A phenylalanine on one of the target's strands stood out at this site, because side chains from both helices of the binder converged on it. The target was an ester cyclase from the Terrabacteria group, possibly a single domain of it, and its partner was a 72-residue minibinder.

Here is the target: MSVEENKAILRHKHVEELFNKGNLAVADEIISPDYVYHRAAGEVKGPEGVKQMVTTLRTAFPDVHFTIEDIVAEGENVAVRYTWTGIHRGEYMGIAPTGKQINMPMAGFYRFVGGKEVEVVTYSDMLNFFQQLGVSPPGQ

And here is the starting binder: GMTPAERKRVKELRAEMSRLGKELAKVADQILKANKEGAPPERMEELFAKYSAIEKEFHQAQYEFALILANN

Backbone model:
Amino acid sequence: MSVEENKAILRHKHVEELFNKGNLAVADEIISPDYVYHRAAGEVKGPEGVKQMVTTLRTAFPDVHFTIEDIVAEGENVAVRYTWTGIHRGEYMGIAPTGKQINMPMAGFYRFVGGKEVEVVTYSDMLNFFQQLGVSPPGQ
Amino acid sequence: GMTPAERKRVKELRAEMSRLGKELAKVADQILKANKEGAPPERMEELFAKYSAIEKEFHQAQYEFALILANN
């Protein structure tokens, strides 16, 4: 698979169809059975793990929307900077719904094999996330 | 295309980002637990500072990773 094909999968299938539209069947197309994603909310494994993750997110933030800000790729690697938004309407990470609007910059570092995602490492500013949901920041 | 040195460096940076990401996840869990238990402000400040220090290392690694990809 070319770097352009990997970027297209991330942009059109991963972000638009899977996350923004909730088309869970797309996970079977683009996520490797060997896929592992390590994150603060716990480890996600394979296409079924990804479907559960998307469902949890969309239940907690029914209007969730991801926007790609920058995307670069070389070899098997794709690096993405994106922002997601939504209103906190369901329990998420043990936090009861707050009704607050969140805006979360993120970065993702994906590895592709044979047109499927096999690994990702992400960064989210969890301090900022907690602050937006009302967990008290230091010094205020 | 990436040089052999760049390919090696990208693999090292991915491993480092993965390690630091796991550390960040542990501290985030500590922050959530401390908040639920009503921890005093001094403890919350300590946990936030710990998170921020690890985050700085993560950002250095992610910047270099992205730069190598962008330059090739």
């Amino acid at each position: 698979m070319s770097v352009e094909e990997n970027k297209a999968i991330l942009r059109h299938k991963h972000v638009e169809e899977l996350f923004n539209k909730g088309n869970l069947a797309v996970a079977d197309e683009i996520i490797s059975p060997d896929y592992v994603y390590h994150r603060a909310a716990g480890e996600v494994k394979g296409p079924e793990g990804v479907k559960q993750m998307v469902t949890t997110l969309r239940t907690a933030f029914p209007d969730v929307h991801f926007t790609i800000e920058d995307i670069v790729a070389e070899g098997e690697n794709v690096a993405v900077r994106y922002t997601w938004t939504g209103i906190h309407r369901g329990e998420y990470m043990g936090i009861a719904p707050t009704g607050k609007q969140i805006n979360m910059p993120m970065a993702g570092f994906y590895r592709f094999v044979g047109g499927k995602e096999v690994e990702v490492v992400t960064y989210s500013d969890m301090l900022n996330f907690f602050q937006q949901l009302g967990v008290s920041p230091p010094g205020q | 295309g990436m040089t052999p040195a760049e390919r090696k460096r990208v693999k090292e940076l991915r491993a480092e980002m993965s390690r630091l990401g796991k550390e960040l996840a542990k501290v985030a869990d500590q922050i959530l637990k401390a908040n639920k238990e009503g921890a005093p402000p001094e403890r919350m400040e300590e946990l936030f500072a710990k998170y921020s220090a690890i985050e700085k290392e993560f950002h250095q690694a992610q910047y270099e990773f992205a730069l190598i990809l962008a330059n090739n």

Every structure and binding outcome I describe was predicted by computer, and none came from an assay. A script chose the substitutions and made them on the best design so far, which I'll call the reference. At first, that was the starting binder.

What Gln62Leu/Asn72Ser produced was weaker predicted binding. On the binder's second helix, Leu62 kept glutamine's contact with target Phe109 and added Tyr123, while at the binder's tail, Ser72 only grazed target Glu74, where asparagine had rested. Elsewhere, binder Arg14 gained a salt bridge, but binder Met17 and Phe58 left target Phe109, and binder Tyr51 lost a hydrogen bond to the target's backbone. Those losses may have outweighed the gains, though neither substitution could be blamed alone.

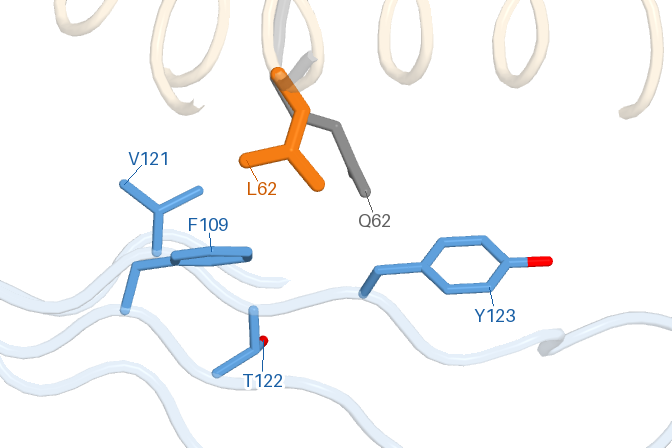
Gln62Leu is shown with the old binder laid onto the new pose, the old side chain in gray, the new in orange, and target Phe109, Val121, Thr122 and Tyr123 in blue. Throughout, dashed lines are the polar contacts of just the one model drawn; the text follows the consensus of the predictions, so the two can differ.

The complex formed by the target and the binder bearing Leu32Met was predicted to be looser than with the reference. Leu32, on the first helix, had nestled among target Met93, Ile95 and Phe130, and methionine lost Met93. A branched leucine probably filled this hydrophobic patch better than a flexible, unbranched chain.

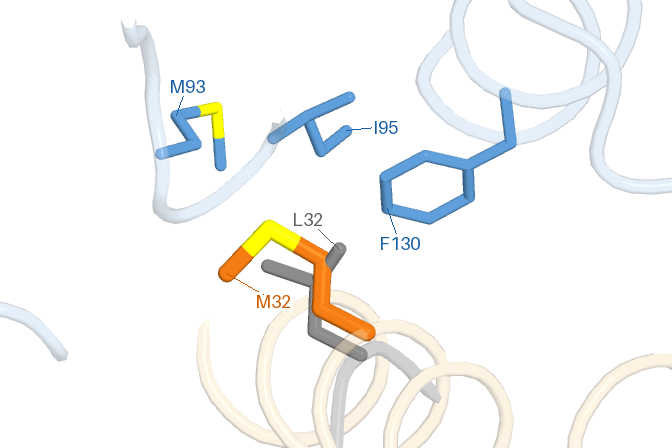
Leu32Met is shown beside target Met93, Ile95 and Phe130.

Now, when it came to Arg14Gln, computed binding got far worse. From the first helix, arginine had hydrogen-bonded to target Asn77 and the backbone of Phe109 and Tyr110, and had lain against Glu119, despite the like charge of target Arg111 nearby. With glutamine, the binder could not be placed reliably. Presumably the shorter, neutral side chain could not span that network.

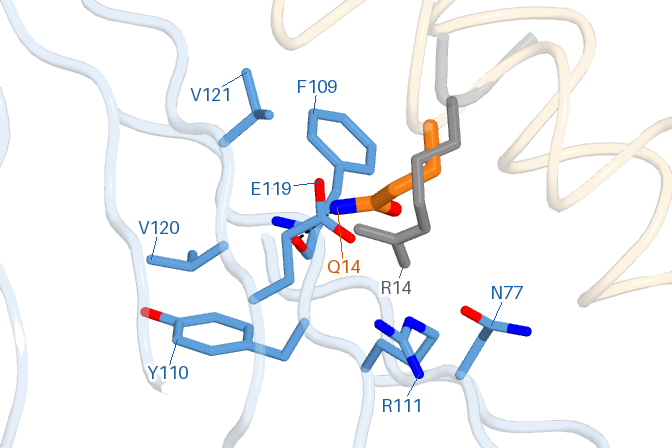
Arg14Gln is shown among target residues including Asn77, Phe109, Tyr110 and Glu119.

What Phe58Tyr gave was weaker modelled binding. On the second helix, Phe58 had sat against target Phe109, Val121 and Tyr123. Tyrosine kept Tyr123 and hydrogen-bonded to the backbone of target Thr122, but gave up Phe109 and Val121. Satisfying the hydroxyl seems to have cost more in nonpolar packing than it returned.

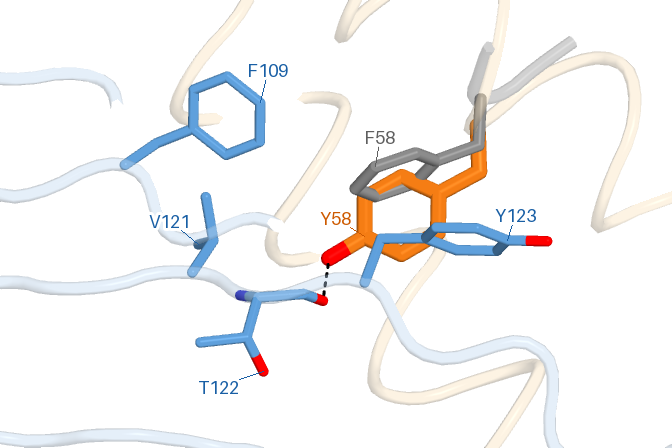
Phe58Tyr appears with target Phe109, Val121, Thr122 and Tyr123.

With His59Tyr/Leu69Ser, the complex was expected to be far looser than the reference complex. Both positions lay on the second helix, where His59 had touched target Tyr123 and Leu69 had covered target Val72, Glu74, Asn77 and Val78. No dependable binding geometry emerged. Serine may have left that patch bare, or tyrosine may have crowded its neighbour, and this design could not separate the two.

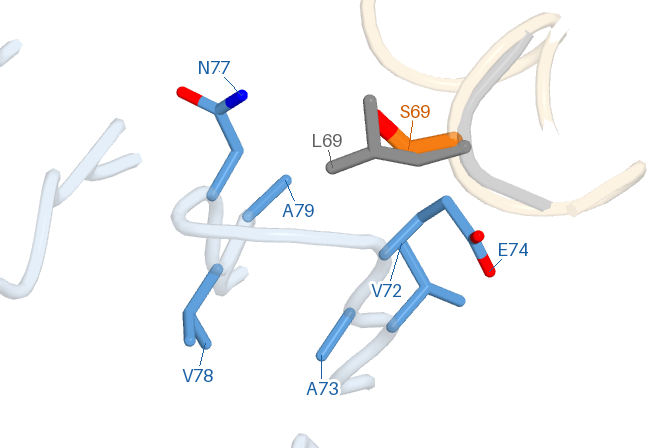
Leu69Ser is shown with the variant laid onto the earlier design's pose, near target Val72, Glu74, Asn77 and Val78.

As for Arg14Trp, predicted binding got worse. The indole spread over target Phe109 to Arg111 and Glu119 to Val121, and hydrogen-bonded to Glu119. But arginine's hydrogen bonds to target Asn77 and the strand backbone disappeared, and binder Phe58 slipped off target Phe109. Broad packing apparently did not replace that polar network.

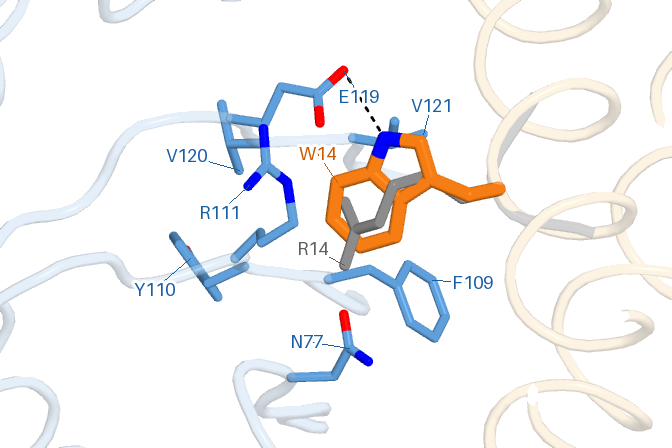
Arg14Trp appears with target Asn77, Phe109 to Arg111, and Glu119 to Val121.

What came of Phe48Ala/Phe65Met was a weaker computed interaction. Both substitutions removed rings from the second helix. Phe48 had lain against target Leu127, Pro137 and Pro138, whereas alanine scarcely reached Leu127. Met65 kept target Phe109 but lost Asn77, and binder Arg14, Phe58 and Leu69 also shed contacts. Less buried surface was a plausible cause, with each substitution's share unknown.

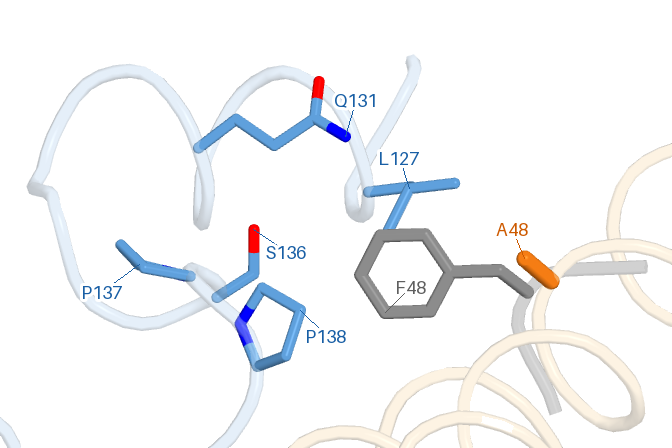
Phe48Ala is shown near target Leu127, Pro137 and Pro138.

The binder bearing Arg14Asn was predicted to form a much looser complex than the reference did. Its position on the target was too uncertain to assign contacts. Asparagine can donate hydrogen bonds, but being shorter even than glutamine, it probably fell short of the target backbone that arginine had reached.

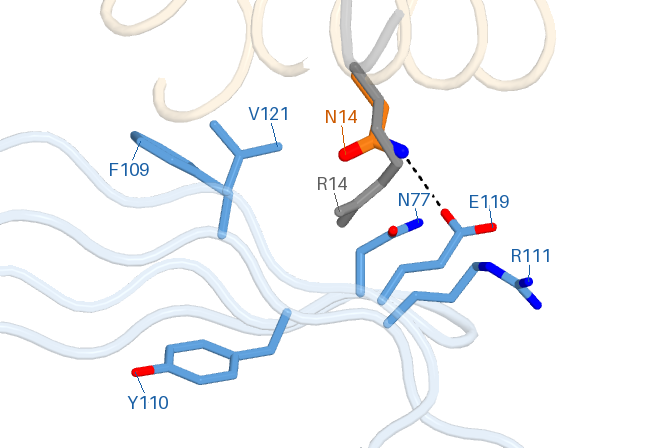
Arg14Asn appears near target Asn77, Phe109, Tyr110 and Glu119.

When it came to Arg14Ser, modelled binding got far worse. Where arginine had linked target Asn77, Phe109 and Tyr110, serine made no lasting contact at all. As with the two amides, polarity without reach seemed to offer little.

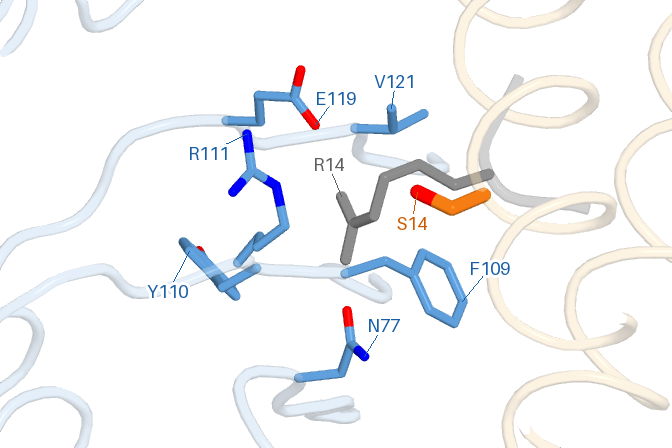
Arg14Ser is drawn with target Asn77, Phe109, Tyr110 and Glu119.

What Ala28Tyr produced was much weaker predicted binding. Alanine's methyl group, on the first helix, had tucked against target Met126 and Phe130, and with tyrosine there was no trustworthy arrangement of the complex. The binder and target helices probably came too close here to admit a ring.

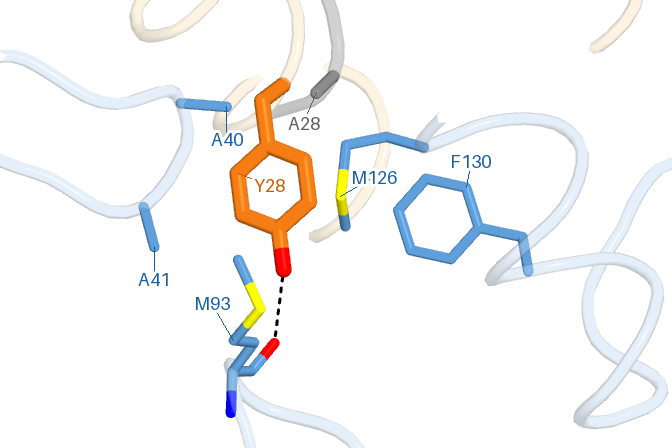
Ala28Tyr is shown among target Ala40, Ala41, Met93, Met126 and Phe130.

The complex containing Leu32Tyr/Phe48Leu was computed to be looser than with the reference. Tyr32 kept target Ile95 and reached Val135, but left Met93 and Phe130. Leu48 kept target Leu127 and exchanged Pro137 and Pro138 for Gln140. Binder Ala28, Asn35 and Tyr51 lost contacts too. Either substitution might have disturbed the fit at this hydrophobic end of the site.

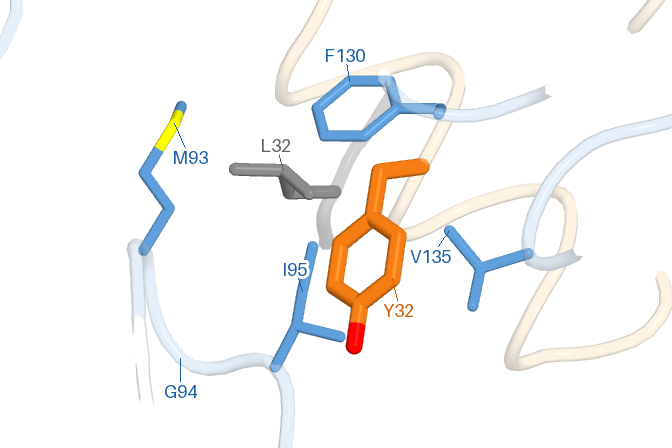
Leu32Tyr appears beside target Met93, Ile95, Phe130 and Val135.

Now, with Ala25Gln/Met44Trp, predicted binding got better. On the second helix, Met44 had only brushed target Val135, whereas tryptophan lay along the target loop of Ser136, Pro137 and Pro138. On the first helix, Gln25 touched target Ala40, as alanine had, and binder Lys26 now joined it. Aromatic rings stack well against proline, which made tryptophan an appealing explanation, but neither substitution was tried alone. Both were carried into the new reference.

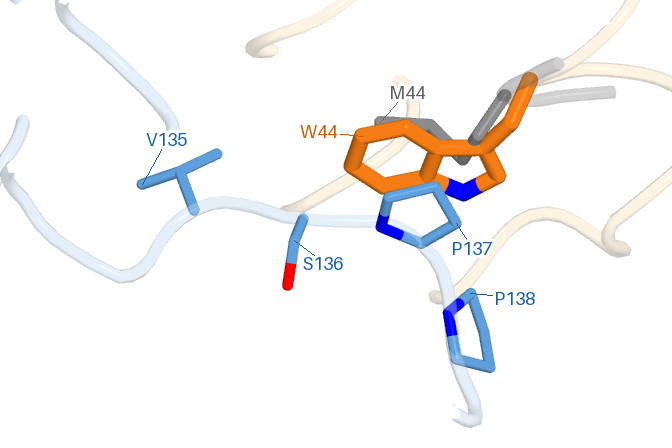
Met44Trp is shown with target Val135, Ser136, Pro137 and Pro138.

What Lys22Phe produced on that background was tighter modelled binding. Lysine, on the first helix, had contacted only target His38, while phenylalanine extended along His38, Arg39 and Ala40. The ring probably offered this loop a broader surface, and it removed a positive charge near target Arg39. Binder Arg14 also gained a salt bridge to target Glu119, although binder Gln25 and Lys26 left target Ala40. This design became the reference.

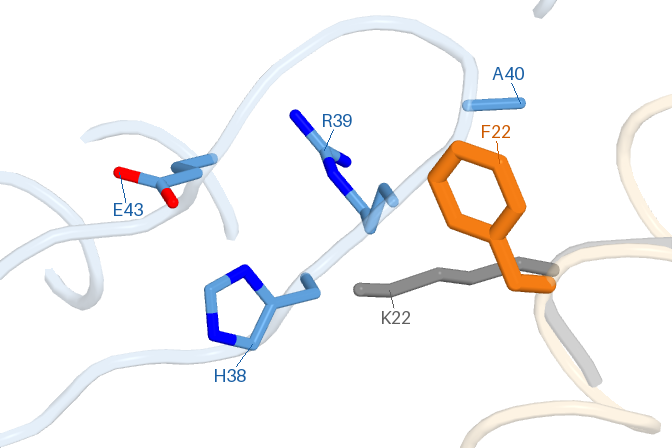
Lys22Phe appears with target His38, Arg39, Ala40 and Glu43.

The complex bearing Glu55Gln was predicted to be about as tight as the reference. On the second helix, Glu55 had hydrogen-bonded to target Tyr123 while sitting near the like charge of target Asp125. Glutamine kept that bond and added another to Asp125. The contacts looked more favorable, so they did not explain the outcome. Glutamate stayed.

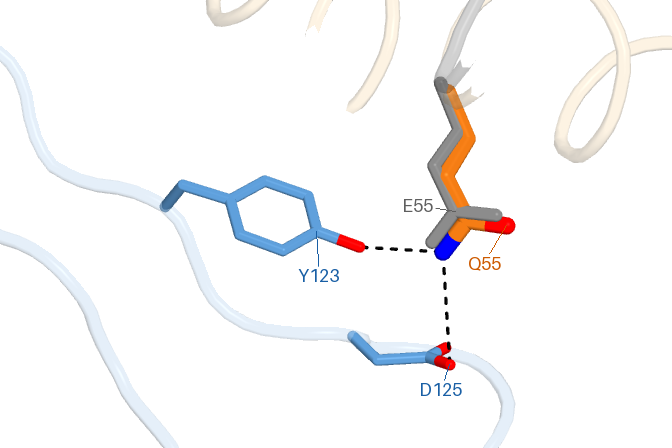
Glu55Gln is shown beside target Tyr123 and Asp125.

When it came to Ala66Thr, computed binding improved. Alanine, on the second helix, had just grazed target Val72, and threonine lightly touched Ala79 and Phe109 as well. It may have filled a little spare room, though such faint contacts were a thin explanation. Thr66 joined the reference.

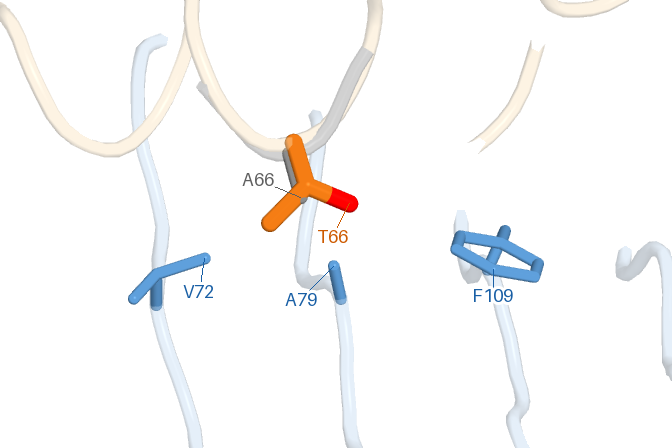
Ala66Thr is drawn with target Val72, Ala79 and Phe109.

What Ile31Thr yielded was essentially unaltered predicted binding. On the first helix, threonine met target Leu127 and Phe130 just as isoleucine had, although binder Tyr51 lost its packing against target Met126. A similarly branched shape may have been enough here. The reference kept isoleucine.

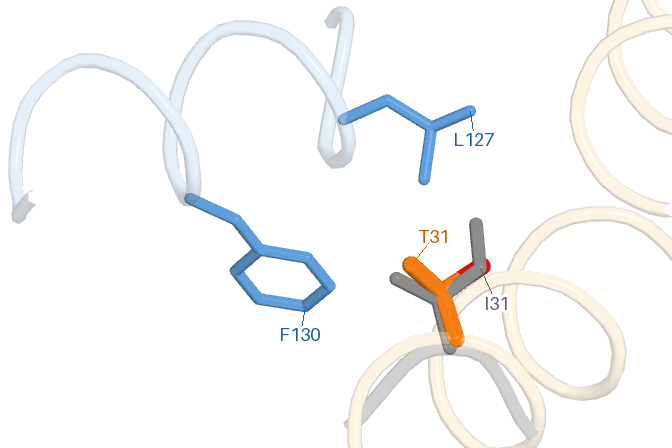
Ile31Thr appears beside target Leu127 and Phe130.

So the best design overall carried Lys22Phe/Ala25Gln/Met44Trp/Ala66Thr: GMTPAERKRVKELRAEMSRLGFELQKVADQILKANKEGAPPERWEELFAKYSAIEKEFHQAQYEFTLILANN

It was predicted to bind far better than the starting binder, and its interface was modelled with confidence. In that model, binder Phe22 lay against target Arg39 and Ala40, while binder Gln25 touched the same arginine and hydrogen-bonded to the backbone of target Ala40.

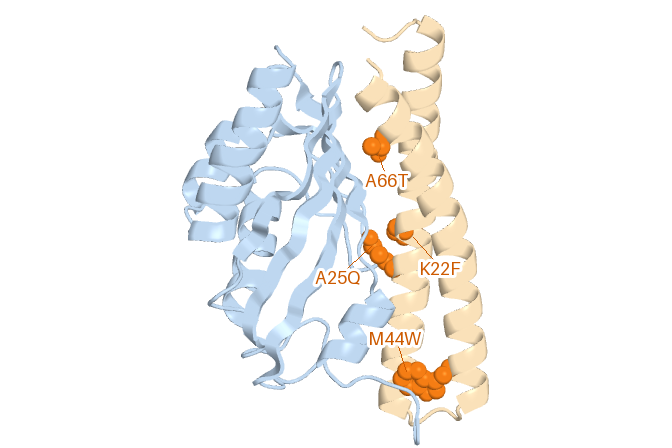
The whole final complex is shown with the target in pale blue, the binder in pale orange, and the side chains that differ from the start as orange spheres.

What, then, did this target want from a binder? Along its strands, the predictions favored arginine at binder position 14, with the length and hydrogen-bond donors to engage target Asn77, Glu119 and the backbone of Phe109 and Tyr110. They preferred phenylalanine to tyrosine at binder position 58. Around target Phe130, they favored a small residue at binder position 28 and leucine at 32, while 31 accepted isoleucine or threonine. Binder Phe48, Phe65 and Leu69 also looked worth keeping for their hydrophobic packing, though they were changed only in paired substitutions. Binder Tyr51, which hydrogen-bonded to the target's backbone, was never varied.

The predicted gains came from building outward from that core: an aromatic ring at binder position 22 against the target's Arg39 loop, Gln25 together with Trp44 along the target's loops, and a modestly larger threonine at 66. Removing the charge at binder position 55 made no clear difference. What the predictions disfavored most was a shorter polar residue at 14, a bulky ring at 28, and the pairing of tyrosine at 59 with serine at 69.